Q: The target is a bacterial protein containing a tRNA-binding domain, and the binder is an antibody Fv.

Target sequence: MNKPIVEYNDFEKLEILTGTILEATENAKAKKPAYILKIDFGQKVGIKFSSAQITNYSTEELINRQVVAVCNFEKKNIAGIESEVLVLGSIEENKVILLQPDIKVKNGSPVI

Starting heavy and light chains: VH: EVQLQQSGPELVKPGASVKVSCKASGYIFTDYDIYWVKQNHGESLEWIAYIDPHYGRTFYNQKFQGKATVTLDKSSSTAFMHLNSLTSEDSAVYYCARSDVDGAFWGQGTLVTVSA VL: QAVVTQESALTTSPGETVTLTCRSSTGAITKTYSLNWVQEKPDHLFSGLIGVRNNRLPGVPARFSGSLTGDKAVLTITGAQTEDEAIYFCALDGVVEVVFGGGTKLTVL

A model of the two together, with the target as the first chain:
Amino acid sequence: MNKPIVEYNDFEKLEILTGTILEATENAKAKKPAYILKIDFGQKVGIKFSSAQITNYSTEELINRQVVAVCNFEKKNIAGIESEVLVLGSIEENKVILLQPDIKVKNGSPVI
Amino acid sequence: EVQLQQSGPELVKPGASVKVSCKASGYIFTDYDIYWVKQNHGESLEWIAYIDPHYGRTFYNQKFQGKATVTLDKSSSTAFMHLNSLTSEDSAVYYCARSDVDGAFWGQGTLVTVSA
Amino acid sequence: QAVVTQESALTTSPGETVTLTCRSSTGAITKTYSLNWVQEKPDHLFSGLIGVRNNRLPGVPARFSGSLTGDKAVLTITGAQTEDEAIYFCALDGVVEVVFGGGTKLTVL
């Protein structure tokens, strides 16, 4: 994929934070199989919700898992759920493989 | 009711470009992704590209990288696929389709014929 | 890389029950149903039949049903009719990619 070269300031515009998944439930109305995630980004940022196409994971695997998310997009209504953050992952074999810190960090920790 | 109305057939020369449109109605356009499919002479189907109207994200089948470009116009609820540098191998029927947990909804197809 | 395999052709008779199968090389469809069925009738007329949750689309006759066992999806037509003569594709709909089977030509004699 040949995206244009960007400036460092383009990267700095993104608010990328670590959070912990507290809850994962199936989004029965989503256009594709997805979970509604409740994610703790710490006291300052608080609880945020996301609709994520990660049903290759069980909900048990997801609870208390740390994730990396972009937190400063406009909120979107996805199948009746207000999705506030974009959880990041790699695409492998048509599935999302979640990103996380190698070692647990505080919720709300910035990603640089 | 959900409908995807595609633009009419195209007859073009090798080296030309074509733009296929897919106008959606009967649902909230930004709630559902659109994908594009090529039906080859042998009736086999190939996925070309996927567009997420929510974020404007696109994902292409590697085979069609550089060949196809997909875009959309939210105000007209229309998706577009642009094919460039056409050859006889690009002669096919092209479809847009909406992906949905309730099933797939297909456009009527657009015949593209590349003739010298 | 996923490969989706279907029977190339099947023949049945009006009133008979016929099953079409669809198998994915990437193994079981876990936790969600990611495979759907579409029908192609003459003049490239595509219609969705069975969605990723094995649900019938609105307007699809009750004789069509879908089921899923591991890496195998089955489309069943209970009491086939002559208008069911068509090509049936299954599609594996992942996060962004769609992988189609080769299609099964159903003849109803």

Where does the antibody sit?

A: It spans a lysine-rich target loop around K31 and K32, a second patch at K76, and a stretch from N94 to V96. Numbering is sequential along each chain and follows no antibody scheme. All structures and binding changes here are computed, with each variant judged by its predicted interface, and none is measured.

Q: What does the first round, light-chain V96E, do?

A: Predicted affinity falls sharply. The CDR-L3 valine hydrogen-bonds to target N94 through its backbone. Glutamate could in principle do the same, but the variant has no reliable pose, so the cause is unclear. The starting design remains the incumbent.

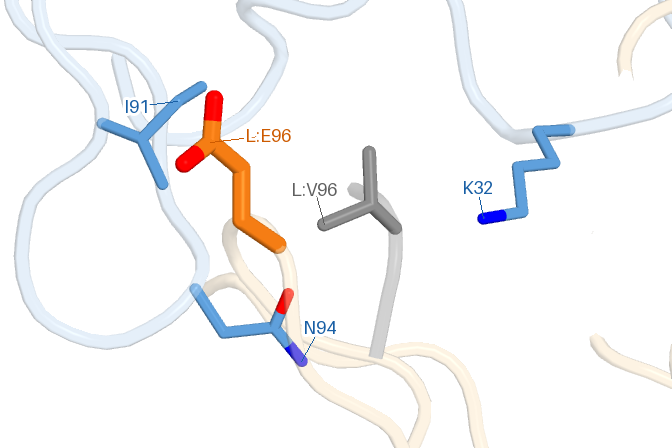
Light-chain V96E is overlaid on the earlier pose near target K32, I91 and N94, with the old side chain gray, the new one orange and target residues blue. Each close-up shows one of several predicted models, with close polar atoms joined by dashes; the text counts only contacts that most of the models share.

Q: What about light-chain D93V + V95K?

A: The pair gives a large predicted loss and is dropped. In CDR-L3, D93 forms a salt bridge with target K32, and V95 rests against target N94, K95 and V96. No dependable pose emerges. Removing an acid and adding a lysine beside target lysines may be costly, but the two effects cannot be separated.

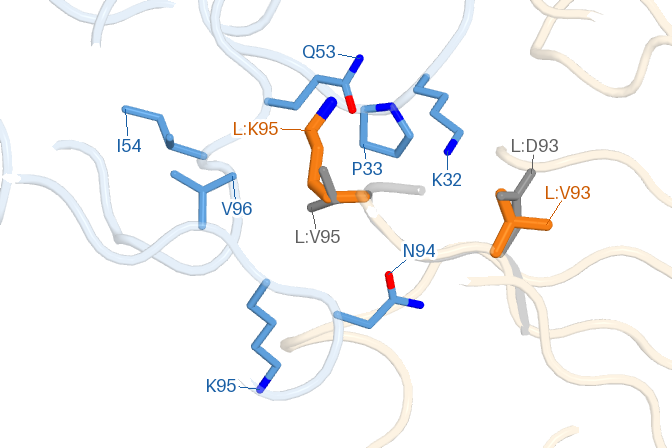
Light-chain D93V + V95K is overlaid on the earlier pose near target K32, N94, K95 and V96.

Q: And heavy-chain Y32I?

A: Predicted binding is stronger, and this becomes the incumbent. The CDR-H1 tyrosine lies against target K31, whereas isoleucine makes no consistent contact. Elsewhere, light-chain Y33 comes to touch target N94. The benefit may be indirect, through a shift in how the antibody sits.

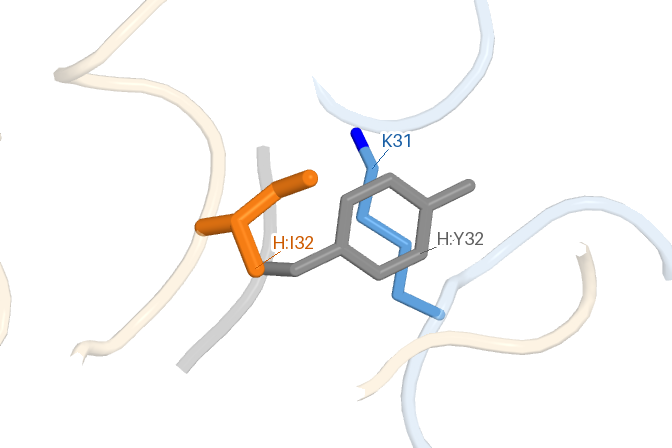
Heavy-chain Y32I is shown with target K31.

Q: How does light-chain Y33W fare?

A: Predicted affinity rises, so the tryptophan is carried forward. This CDR-L1 position touches target N94 with either ring. Light-chain K31 now reaches target N56, and light-chain R53 hydrogen-bonds to the backbone of target K29, while contacts with target K95 and V96 are lost. The larger ring perhaps helps by repositioning its neighbors.

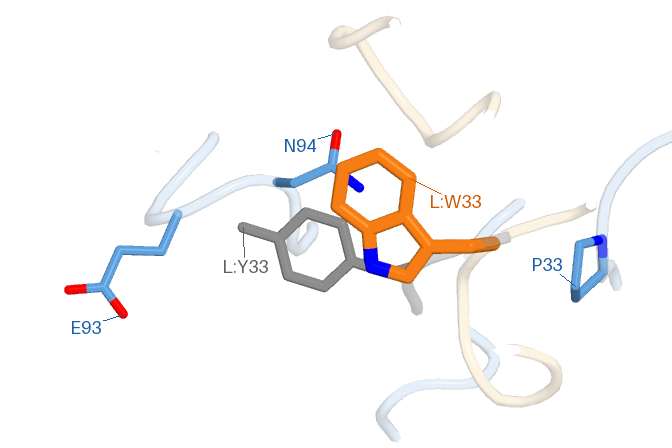
Light-chain Y33W is shown with target P33, E93 and N94.

Q: What happens with heavy-chain Y55A + light-chain G94Y + V96Q?

A: This variant is expected to be a much weaker binder and is set aside. In the incumbent, heavy-chain Y55 of CDR-H2 lies against target F73 and K76 and hydrogen-bonds to the E74 backbone. Light-chain G94 bonds to target K32 through its backbone, and light-chain V96 touches target I91. Losing an aromatic surface or crowding the glycine's place could each hurt, but with no trustworthy pose neither can be singled out.

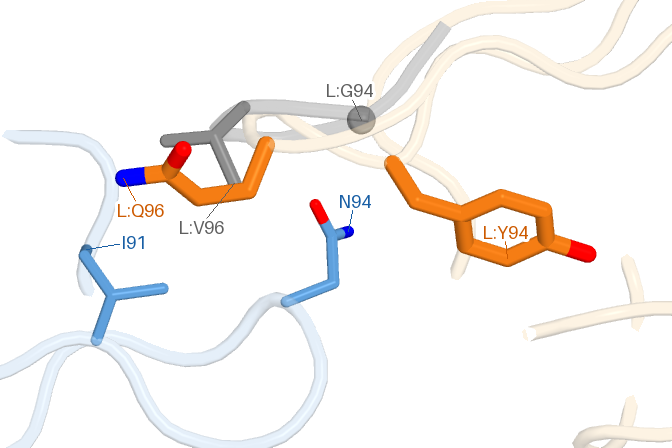
Light-chain G94Y + V96Q is overlaid on the earlier pose near target I91 and N94.

Q: What about heavy-chain D52A + light-chain V95I?

A: Predicted binding is weaker, and the incumbent stands. Alanine gives up the salt bridge from CDR-H2 to target K76, and nearby heavy-chain H54 loses its bond to the target K75 backbone. Isoleucine keeps the valine's hold on target N94 and adds contact with Q53 and V96, though light-chain E97 loses its bond to N94. The missing charge pair is a plausible cause, but it is not tested alone.

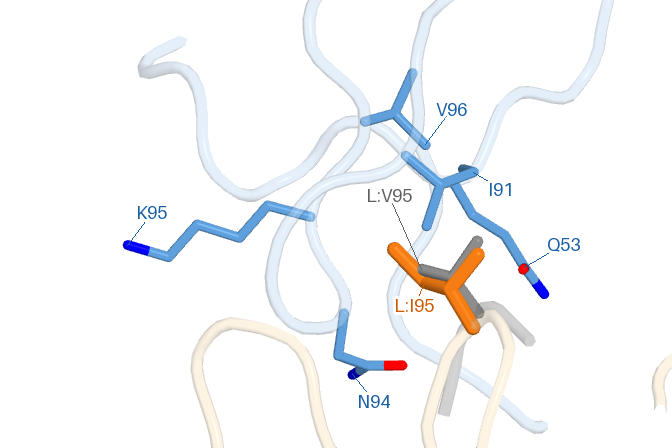
Light-chain V95I is shown with target Q53, I91, N94, K95 and V96.

Q: And heavy-chain A104E + light-chain W33Y + V96E?

A: Together they bring a predicted gain and make the new incumbent. Light-chain E96 keeps the valine's contact with target I91 and its backbone bond to N94, and adds side-chain hydrogen bonds to the backbone of E93 and N94. Carboxylates suit the exposed backbone NH groups of a loop. The restored light-chain Y33 still touches N94, and heavy-chain position 104 in CDR-H3 has no stable target contact before or after. Heavy-chain Y35 and Y50 also engage target K32, while light-chain R53 leaves K29.

No single substitution can take the credit. V96E alone gives a large predicted loss in the starting design, so its effect appears to depend on the heavy-chain background.

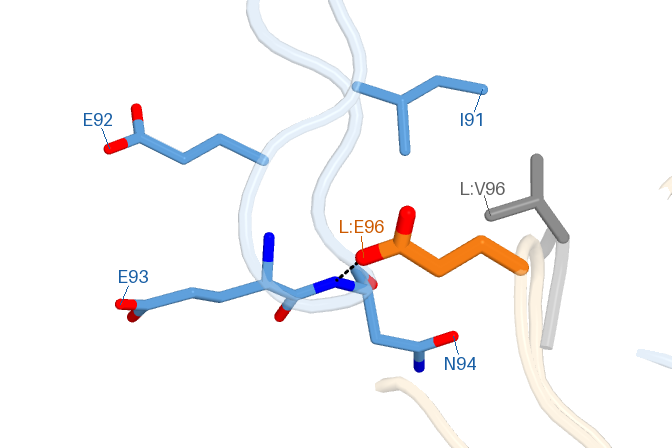
Light-chain V96E is shown with target I91, E92, E93 and N94.

Q: What does heavy-chain I32Y + G103N do?

A: The pair is computed to be favorable, and both are kept. Neither position holds a steady contact with the target, before or after. However, heavy-chain D31, next to the restored tyrosine, now hydrogen-bonds to target N77, while light-chain R53 loses a bond to the target A30 backbone. A change in the shape of CDR-H1 or CDR-H3 may be responsible. Evidently isoleucine at position 32 is not needed in this setting.

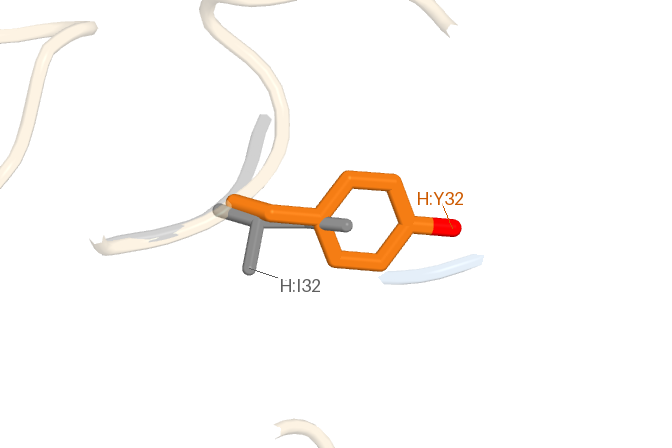
Heavy-chain I32Y is shown, with no target residue close enough to draw.

Q: How about heavy-chain D31M + light-chain G94S + V98F?

A: Predicted affinity drops steeply, and none is kept. Methionine cannot reproduce the aspartate's hydrogen bond to target N77. The light-chain substitutions add bulk near target K32, which G94 bonds through its backbone and V98 only grazes. The pose is too uncertain to show which matters most.

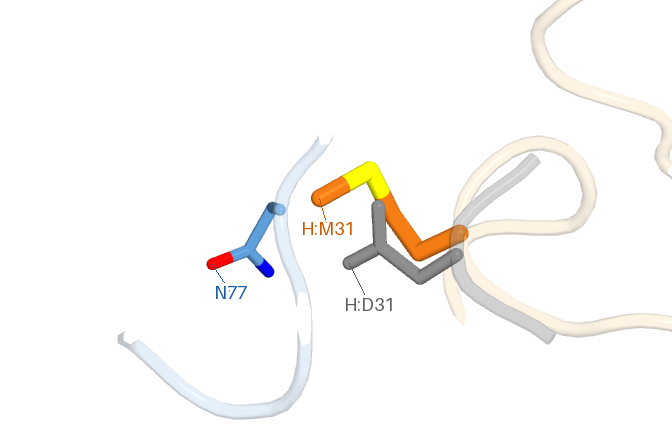
Heavy-chain D31M is overlaid on the earlier pose near target N77.

Q: And heavy-chain Y35L + light-chain S34D?

A: The result is a large predicted loss, leaving the incumbent in place. Heavy-chain Y35 in CDR-H1 hydrogen-bonds to target K32, while leucine makes no lasting contact. Light-chain S34 in CDR-L1 bonds to the target K31 backbone, but aspartate instead sits against P33. Heavy-chain S99 and D31 also lose their bonds to target K31 and N77. Adding an acid near the lysine loop apparently does not make up for well-placed hydroxyls.

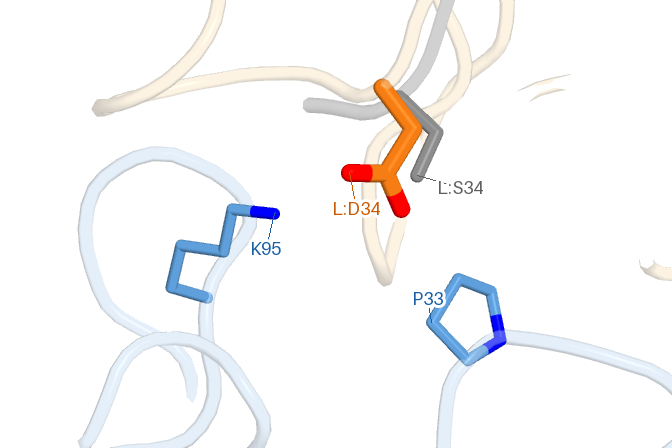
Light-chain S34D is shown with target P33 and K95, with the old binder overlaid on the new pose.

Q: What does heavy-chain S99L do alone?

A: It is computed to be unfavorable and is not retained. This CDR-H3 serine nestles against target K31 and hydrogen-bonds to it, whereas leucine merely brushes it. Light-chain R53 regains its bond to the target A30 backbone, but the lysine seems to prefer a small polar partner here.

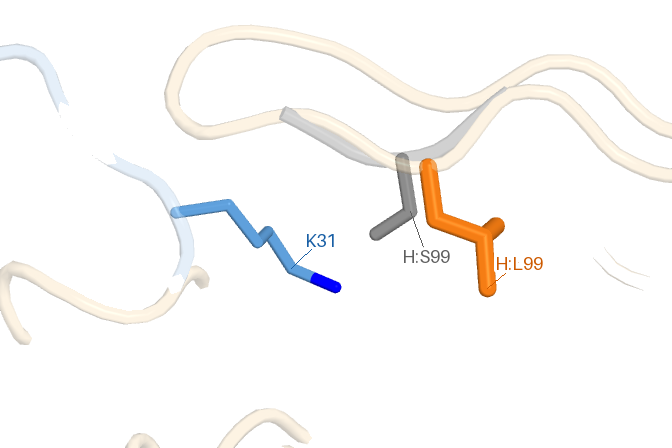
Heavy-chain S99L is shown with target K31.

Q: What about heavy-chain Y35F?

A: Predicted binding is much weaker, so the tyrosine stays. Phenylalanine keeps the ring but loses the hydrogen bond to target K32 and only skims K31. Heavy-chain Y50 picks up a bond to K32, yet heavy-chain D31 leaves target N77 and light-chain T32 leaves N56. Since only a hydroxyl is removed, that group probably helps set the position of the whole interface.

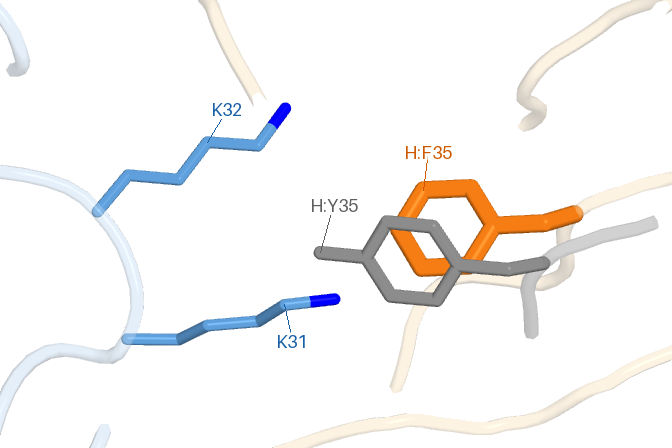
Heavy-chain Y35F is shown with target K31 and K32.

Q: And heavy-chain Y35I + Y55E + S99A?

A: The combination is expected to be a far weaker binder and is discarded. Isoleucine loses the bond to target K32, and alanine the bond to K31. The Y55 ring lies against target F73, K76 and L86, whereas glutamate hardly reaches E74 and K76, despite a charge that could suit the lysine. The outcome fits a need for hydroxyls at 35 and 99 and a ring at 55, without ranking them.

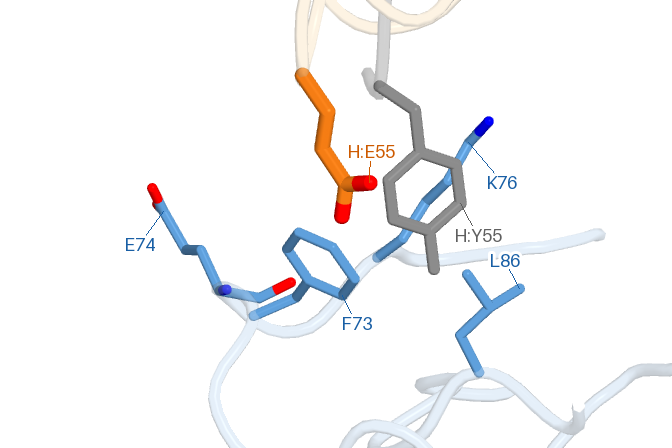
Heavy-chain Y55E is shown with target F73, E74, K76 and L86.

Q: How does light-chain E96I fare?

A: Predicted affinity falls a long way, and the glutamate is retained. Isoleucine still touches target I91 and keeps the backbone bond to N94, but its side chain cannot hydrogen-bond to the backbone of E93 and N94. Heavy-chain Y35 and D31 also lose their bonds to target K32 and N77. In this background, the carboxylate appears to anchor the pose in a way that nonpolar contact cannot.

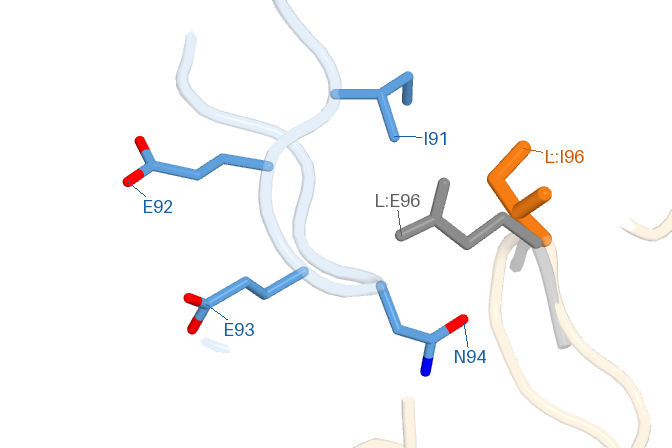
Light-chain E96I is shown with target I91, E92, E93 and N94.

Q: What about heavy-chain E104Q?

A: It brings a large predicted loss, so the incumbent holds. The glutamate has no consistent target contact, yet the similarly sized, neutral glutamine leaves no credible pose. Contacts do not explain this. The charge may attract the lysine-rich site from a distance or support the shape of CDR-H3.

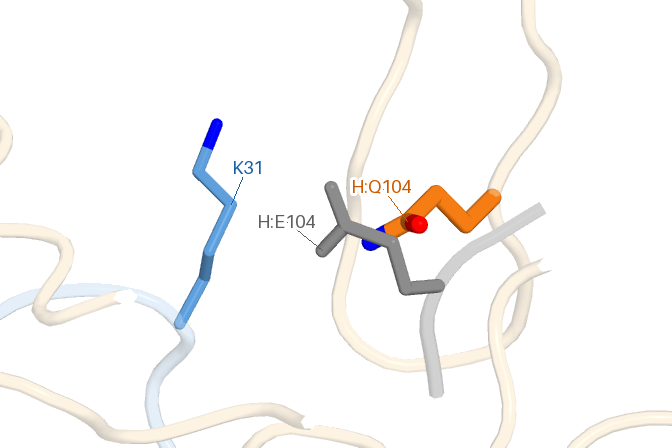
Heavy-chain E104Q is shown with target K31.

Q: Which design comes out best?

A: The incumbent from round eight does. Relative to the start, it carries heavy-chain G103N + A104E + light-chain V96E. Its predicted binding is far stronger, and its interface is modelled with confidence.

Final sequences: VH: EVQLQQSGPELVKPGASVKVSCKASGYIFTDYDIYWVKQNHGESLEWIAYIDPHYGRTFYNQKFQGKATVTLDKSSSTAFMHLNSLTSEDSAVYYCARSDVDNEFWGQGTLVTVSA VL: QAVVTQESALTTSPGETVTLTCRSSTGAITKTYSLNWVQEKPDHLFSGLIGVRNNRLPGVPARFSGSLTGDKAVLTITGAQTEDEAIYFCALDGVEEVVFGGGTKLTVL

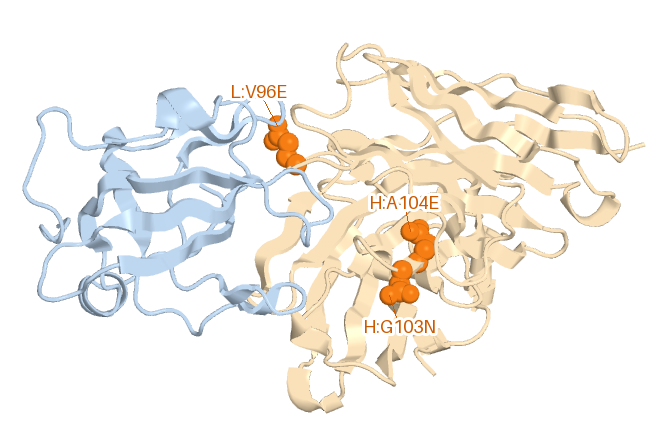
The whole final complex is shown with the target pale blue, the binder pale orange and the side chains that differ from the start as orange spheres.

Q: What does this target want from a binder?

A: The predictions favor acids and hydroxyls around its lysines. Light-chain D93 forms salt bridges with target K31 and K32, heavy-chain Y35 offers a hydroxyl to K32, and heavy-chain S99 offers one to K31. Light-chain S34 and G94 add hydrogen bonds to the same loop. At the second patch, heavy-chain D52 pairs with target K76, heavy-chain D31 bonds to N77, and the heavy-chain Y55 ring covers F73 and L86. At target E93 and N94, the favored partner is light-chain E96, in a background that includes heavy-chain E104.

The clearest things to avoid, from single substitutions, are removing the hydroxyl at heavy-chain 35, putting a bulky nonpolar residue at heavy-chain 99, and giving up either glutamate once both are in place. Losing the other acids or the ring at heavy-chain 55, or enlarging light-chain G94, also looks unfavorable, though that evidence comes only from combinations.